Client: This site mixes greasy side chains with charges and exposed backbone. How does a binder cover it without stranding polar groups away from water? The target is the molybdopterin synthase catalytic subunit from Luteolibacter.

Target sequence: MHIEIHFTFESIQRPAANFPNREIGTELEFQGIVRELENGRALQGLQYEAYEPMARQVLAKHFAELAQIHPCESVIFIHRLGWVPVGEASLYIRVLSAHRGEALSFLAESVNRLKLDVPIWKQVKEP

Starting minibinder: QNVKVIPLGKVLKIKKGKDVKEISLILIFLLVDEETGEKEIIPFKYDFDVPKDETDKEIKKKTERVSKAFAKNLAELANQ

A model of the two together, with the target as the first chain:
């Protein structure tokens, strides 16, 4: 499986649709977008921070394990750090696979594992 | 490298909201380089949400699991 893990302080740009082979039958994209209301609070944005060396290591380990369970061809993971305004993406994941079942399962479990033990966190900045 | 990771403590804050409970967790680790004797204190902030009806017992269980995972992963990174 091809694995890419990126952290950026700039707006997330979607990767080009250059697929590795002609056996790809599914492109699944997921974006985590910062919402104006979060848990009853009105926001202008969120501050994202990470411990990047450990976040990269843990994410790579999760994706390698998930590839053994749900064989997919490629994952691209992009997380924006710093100030992310309402309406902009903080998270982008693209999964490529031959069939949709593997990609759907891989993505769902990736998001769950991201929330489990990956040192990426958000803060609501006080005035 | 011969770095040991020692958990020093954790701070847990639970804030109830409309749809979820917001968990703010601070984990504090001491890293000791046993070859040089150098020490470093690393705080991690780790925030996550749980279902509104999640019990305090399950929240504490999850925070303990997270703390152990971070300590293990930090030790693996430090000793690469």
């Amino acid at each position: 499986m091809h694995i890419e893990i990126h952290f950026t302080f700039e707006s997330i740009q979607r990767p080009a649709a250059n697929f590795p082979n002609r056996e790809i039958g599914t492109e699944l994209e997921f974006q985590g977008i910062v919402r104006e209301l979060e848990n009853g609070r009105a926001l202008q944005g969120l501050q994202y921070e990470a411990y990047e060396p450990m976040a990269r290591q843990v994410l790579a380990k999760h994706f390698a394990e998930l590839a053994q369970i749900h064989p997919c061809e490629s994952v691209i993971f992009i997380h924006r750090l710093g100030w992310v305004p309402v309406g902009e993406a903080s998270l982008y994941i693209r999964v490529l696979s031959a069939h949709r079942g593997e990609a759907l399962s891989f993505l769902a479990e990736s998001v769950n594992r991201l929330k489990l033990d990956v040192p990426i966190w958000k803060q609501v900045k006080e005035p | 490298q011969n770095v040991k990771v020692i958990p020093l403590g954790k701070v847990l804050k639970i804030k109830k909201g409309k749809d979820v409970k917001e968990i703010s967790l601070i984990l504090i680790f001491l890293l000791v380089d046993e070859e040089t004797g150098e020490k470093e204190i690393i705080p991690f902030k780790y925030d996550f949400d749980v279902p509104k009806d999640e019990t305090d017992k399950e929240i504490k269980k999850k925070t303990e699991r997270v703390s152990k995972a971070f300590a293990k992963n930090l030790a693996e990174l430090a000793n690469q």

Consultant: That depends on which side chains meet. All structures and outcomes here are computed, and none is measured in an assay.

Client: What happens with K15R+L77F, in the binder's first strand and its helix?

Consultant: The start has no reliable pose, so the old contacts are unknown. This design scores above it and becomes the running best. Binder F77 lies against target Y51, P53, M54 and Q57, while R15 touches target R41 despite their like charges. The ring plausibly supplies nonpolar contact, but neither substitution is isolated.

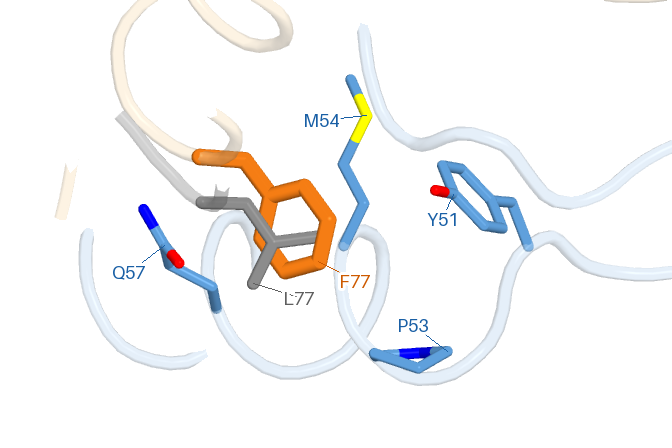
L77F beside target Y51, P53, M54 and Q57, with the old side chain gray, the new one orange and target residues blue. Throughout, dashed lines are the polar contacts of just the one model drawn; some don't hold up in repeat predictions, and the text doesn't count them.

Client: And E76K, in the helix?

Consultant: Binder E76 forms a salt bridge with target K61. The design scores below the running best, with no dependable pose. Turning attraction into repulsion is the likely cause.

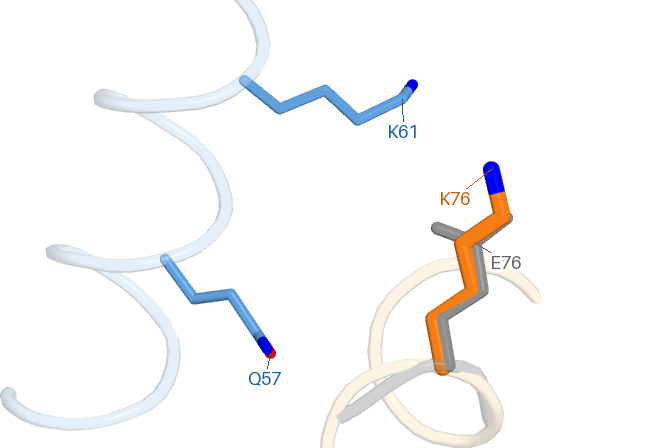
E76K near target Q57 and K61.

Client: What about E76Q?

Consultant: This replaces the same partner of target K61 with a neutral amide. It scores below the running best, again without a trustworthy pose. Glutamine has nearly glutamate's shape, so the charge itself seems to matter, and E76 stays.

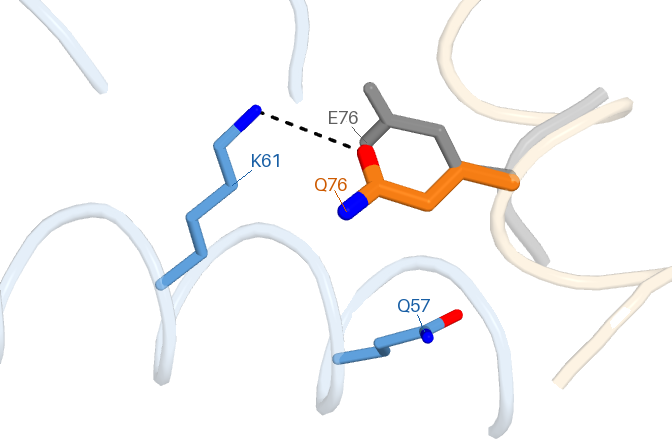
E76Q with target Q57 and K61.

Client: How does V20Y+K45R+F70I fare?

Consultant: Binder V20, in a loop, touches target N39 and hydrogen-bonds to it through the backbone. K45, in the third strand, rests on target W121, and helical F70 on target D117 and P119. The design scores level with the running best and is set aside. Y20 adds a hydrogen bond to target E38 and R45 reaches target Q123, but I70 only grazes target M54. Gains and losses may cancel.

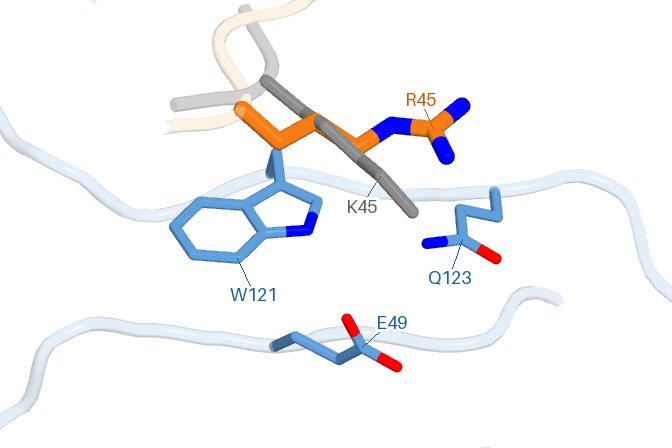
K45R near target E49, W121 and Q123.

Client: And E22T+F70Y+N73S?

Consultant: Binder E22, in the second strand, hydrogen-bonds to target N39 and pairs with R41. F70 covers target D117 and P119, while helical N73 touches target V58 and hydrogen-bonds to D117's side chain and backbone. The result is a tie, so the running best stands. T22 hardly reaches N39, Y70 hydrogen-bonds to the target backbone at V118, and S73 still bonds to D117, perhaps preserving asparagine's main role.

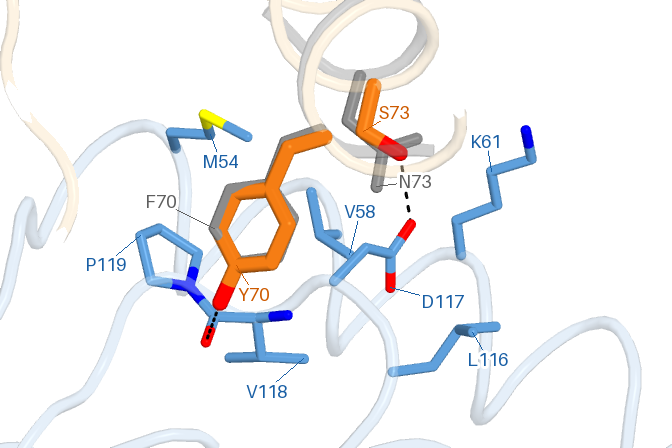
F70Y+N73S among target M54, V58, K61 and L116 to P119.

Client: What does F70Q do alone?

Consultant: It removes the ring lying on target D117 and P119. The design scores about the same and is not kept. Q70 touches target M54 and hydrogen-bonds to D117's backbone, suggesting that a polar contact can replace the ring's packing.

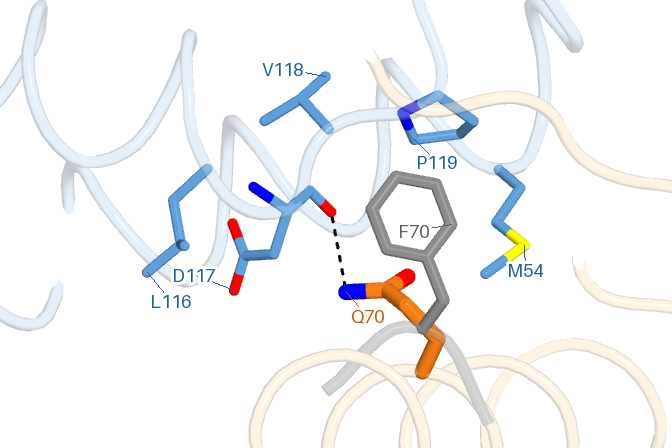
F70Q near target M54 and L116 to P119.

Client: Take R15W+K45I+F70H.

Consultant: Beforehand, these positions touch target R41, W121, and D117 with P119, respectively. The design draws level, leaving the running best in place. W15 moves to target N39, I45 stays on W121 and H70 meets target M54. The binder loop loses backbone hydrogen bonds to N39, apparently at little net cost.

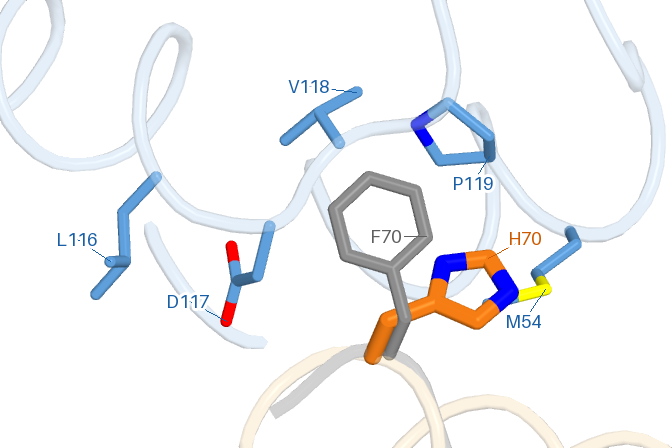
F70H beside target M54 and L116 to P119.

Client: What about E22R+Y46H+L74Y?

Consultant: Binder E22 engages target N39 and R41. Y46, in the third strand, hydrogen-bonds to the target backbone at K115 and L116, and helical L74 sits on target M54. This scores far below the running best, and no credible pose emerges. Charge reversal, shorter reach at 46 or crowding at 74 could each contribute.

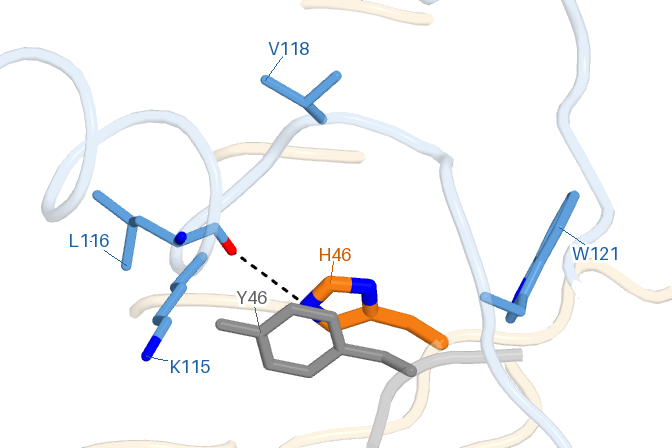
Y46H near target K115, L116, V118 and W121.

Client: And R15Y?

Consultant: Binder R15 lies against target R41, positive beside positive. The outcome is essentially unchanged, so R15 stays. Tyrosine also rests on R41, which suggests that the like charges cost little.

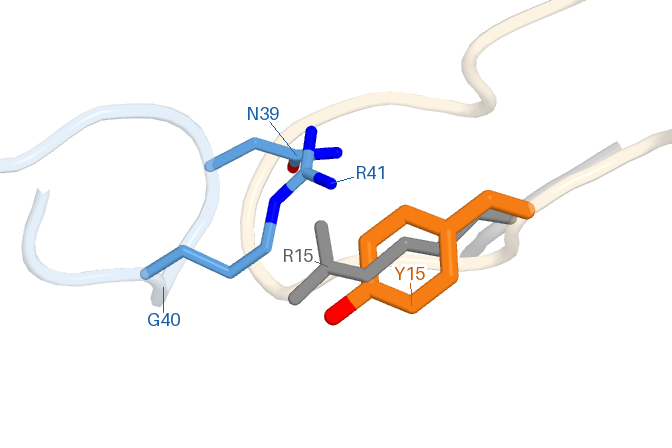
R15Y with target N39, G40 and R41.

Client: How about N73K?

Consultant: Binder N73 touches target V58 and hydrogen-bonds to D117. Lysine scores far below the running best, with no reliable pose. Although it could attract aspartate, it is probably too long to reproduce those bonds, and it brings positive charge near target K61.

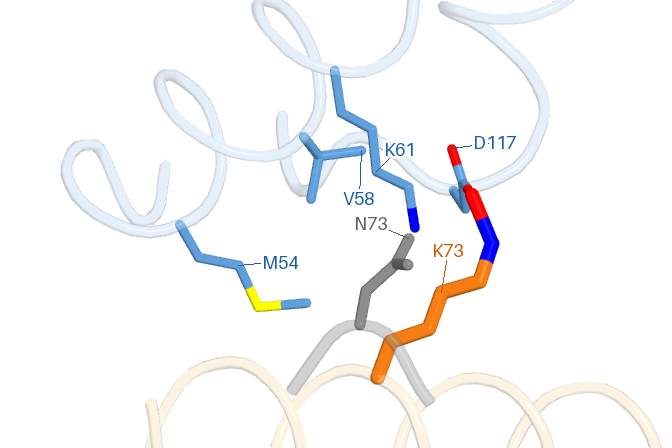
N73K among target M54, V58, K61 and D117.

Client: What does Y46R do?

Consultant: Binder Y46 hydrogen-bonds to the target backbone at K115 and L116. This design scores far above the running best and takes its place. R46 bonds to the backbone of target K115, V118 and I120, and binder R65 now touches L116. Arginine's fan of hydrogen-bond donors likely serves a cluster of carbonyl oxygens better than a lone hydroxyl can.

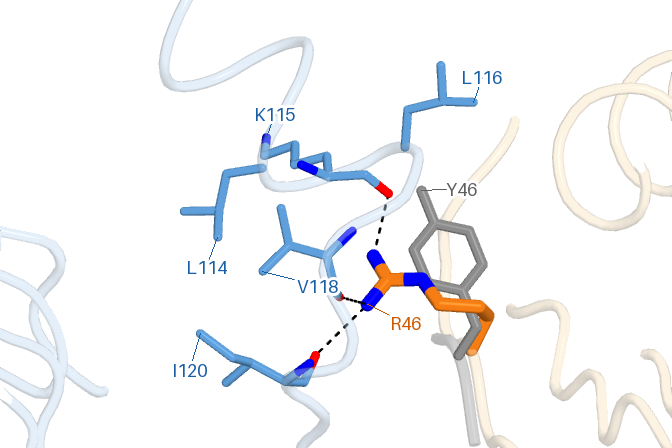
Y46R beside target L114, K115, L116, V118 and I120.

Client: And F70D+F77L?

Consultant: Binder F70 now covers target D117, V118 and P119, while F77 lies on target Y51, P53, M54 and Q57. The pair scores far below the running best. D70 touches M54, L77 misses Y51, and binder R46 loses its bonds to target K115 and I120. An acid near D117 and a smaller side chain at 77 are both suspects.

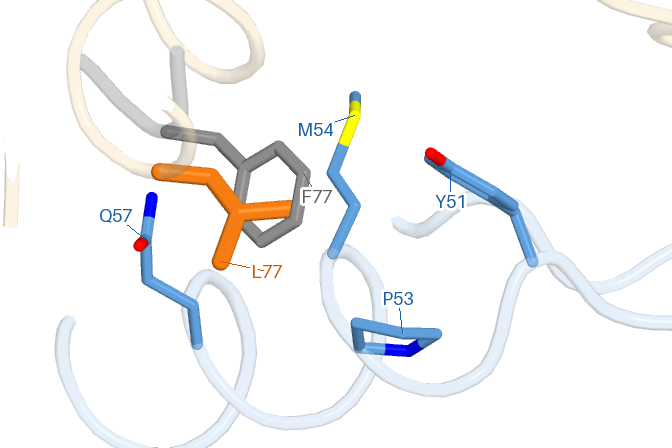
F77L against target Y51, P53, M54 and Q57.

Client: What about K45P?

Consultant: Binder K45 rests on target W121. Proline scores above the running best and is carried forward. It touches the same tryptophan, so the contacts do not explain the gain. It may stiffen the backbone beside R46.

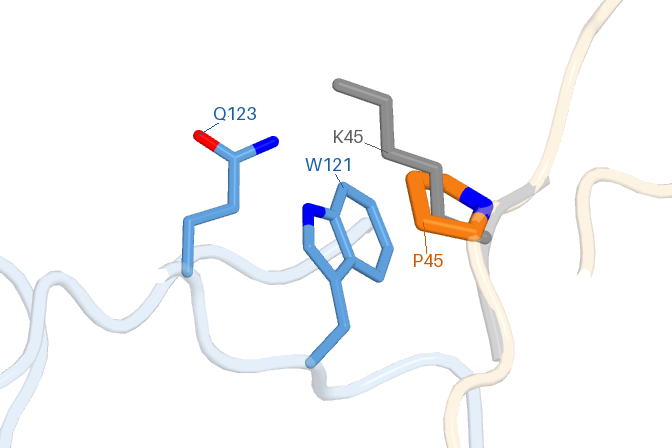
K45P near target W121 and Q123.

Client: How does V20A+P45E+N73P fare?

Consultant: Binder V20 contacts target N39, P45 lies on target W121, and N73 touches target V58 and bonds to D117. The design scores far below the running best. A20 keeps only its backbone bond, E45 adds a hydrogen bond to target Q123, and P73 touches D117 without bonding. Proline can also disrupt a helix, though blame cannot be assigned to one substitution.

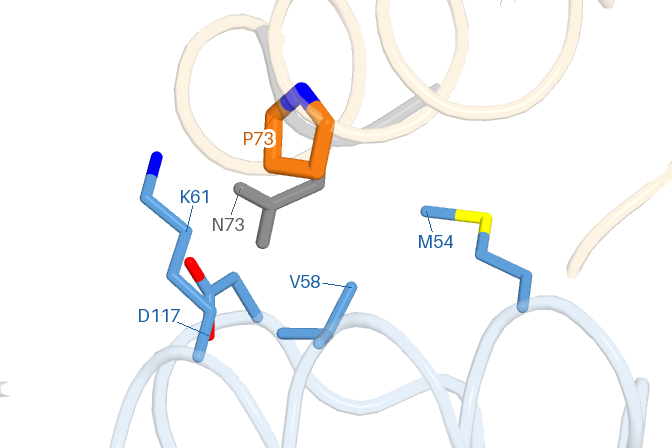
N73P with target M54, V58, K61 and D117.

Client: And N73Y?

Consultant: It replaces the amide that meets target V58 and D117. Far below the running best is where this scores, with no convincing pose. Since lysine also does poorly and serine is tolerated in combination, the space probably suits a small polar side chain.

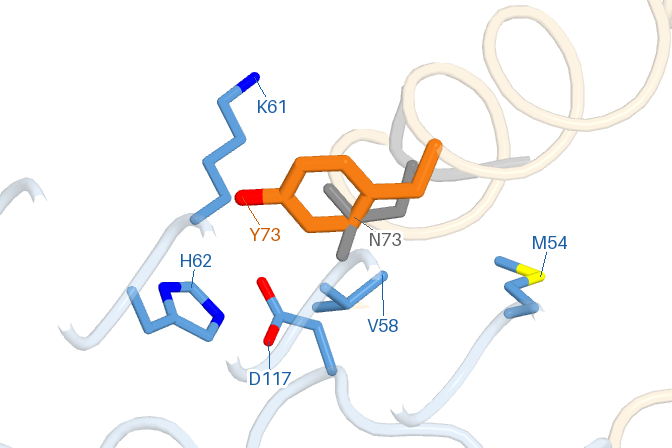
N73Y among target M54, V58, K61, H62 and D117.

Client: What does E76K do on the present running best?

Consultant: Binder E76 still pairs with target K61. The design scores far below the running best. This time there is a pose, in which K76 scarcely meets target Q57 or K61, consistent with a lost salt bridge and repulsion.

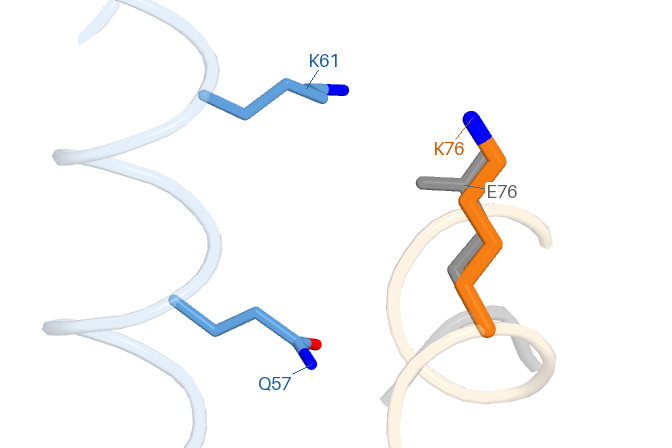
E76K beside target Q57 and K61.

Client: Take R15H+R65Y+F77I.

Consultant: Binder R15 touches target R41, helical R65 touches target L116, and F77 spans target Y51, P53, M54 and Q57. This scores below the running best. H15 has no stable contact, Y65 stays on L116, and I77 misses Y51. The binder loop also loses bonds to target N39. Losing the ring at 77 may again hurt, but that is not isolated.

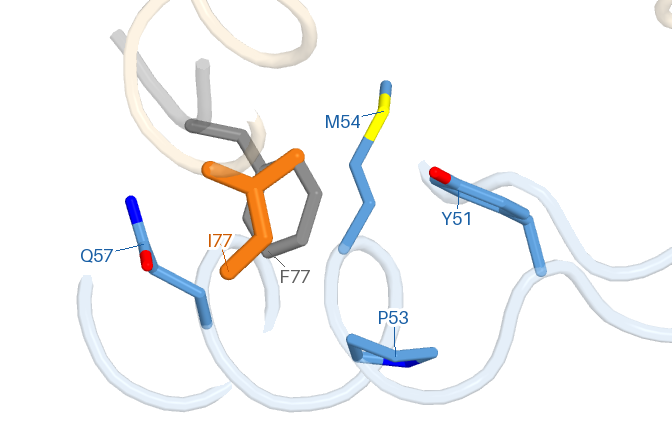
F77I near target Y51, P53, M54 and Q57.

Client: And E22K?

Consultant: Binder E22 hydrogen-bonds to target N39 and forms a salt bridge with R41. The design scores on a par with the running best and is not adopted. K22 merely brushes target E38, so this salt bridge appears dispensable, unlike the one to target K61.

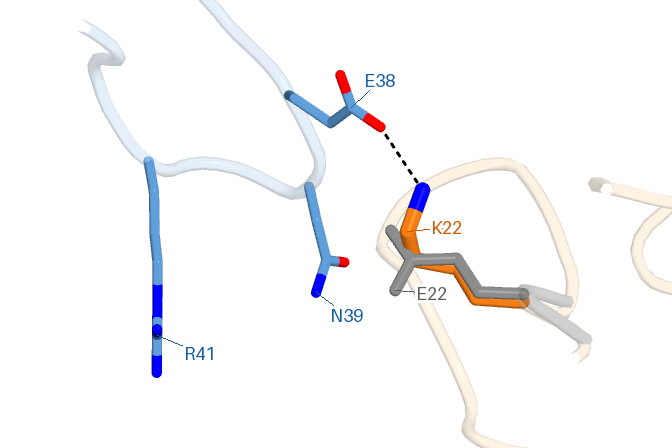
E22K with target E38, N39 and R41.

Client: What about V3I+V20Y+F70N?

Consultant: Binder V3, in the first strand, has no lasting target contact. V20 meets target N39, and F70 covers target D117 to P119. The design scores above the running best and replaces it. I3 remains off the interface, Y20 adds a hydrogen bond to target E38, and N70 bonds to the backbone of target L116. Binder P43 and P45 now engage target Y51, which F77 leaves. The new polar contacts may help, but no substitution earns sole credit.

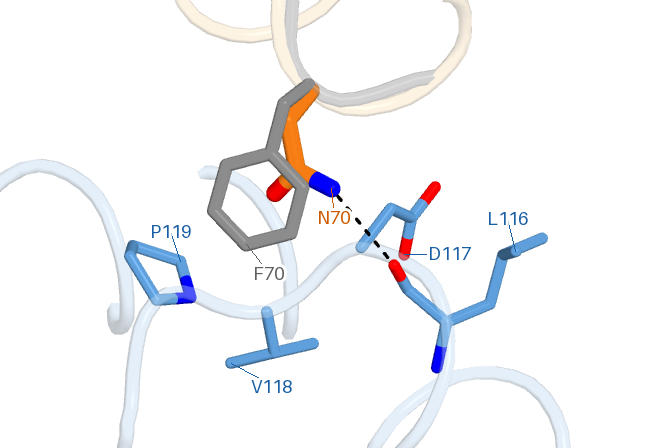
F70N near target L116, D117, V118 and P119.

Client: Which design is best overall?

Consultant: That one, carrying V3I+K15R+V20Y+K45P+Y46R+F70N+L77F. It scores far above the start, and its interface is predicted with confidence.

Final sequence: QNIKVIPLGKVLKIRKGKDYKEISLILIFLLVDEETGEKEIIPFPRDFDVPKDETDKEIKKKTERVSKANAKNLAEFANQ

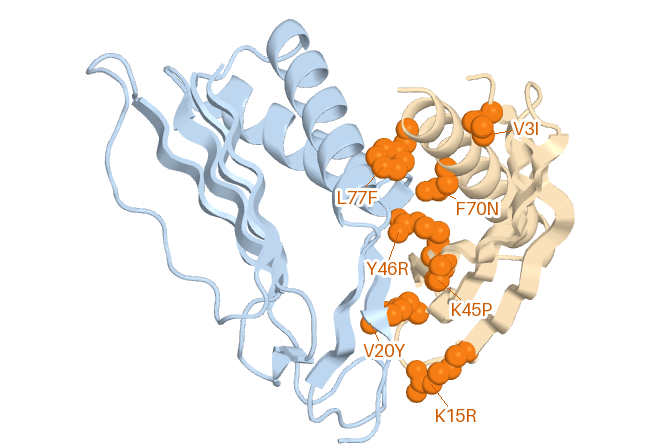
The final complex, with the target pale blue, the binder pale orange and side chains that differ from the start as orange spheres.

Client: So what does this target want from a binder?

Consultant: The predictions favor arginine at binder position 46, donating hydrogen bonds to the target backbone at K115, V118 and I120, with proline at 45 against target W121. On the binder helix, they favor a small polar residue at 73 for target D117 and glutamate at 76 for target K61. Phenylalanine at 77, over target P53, M54 and Q57, is also favored, though never changed alone. Binder positions 15, 22 and 70 are more forgiving.

They argue against long or bulky residues at 73 and against neutral or positive replacements at 76. With less certainty, since these come in combinations, they also disfavor proline at 73, aspartate at 70 and smaller aliphatic side chains at 77.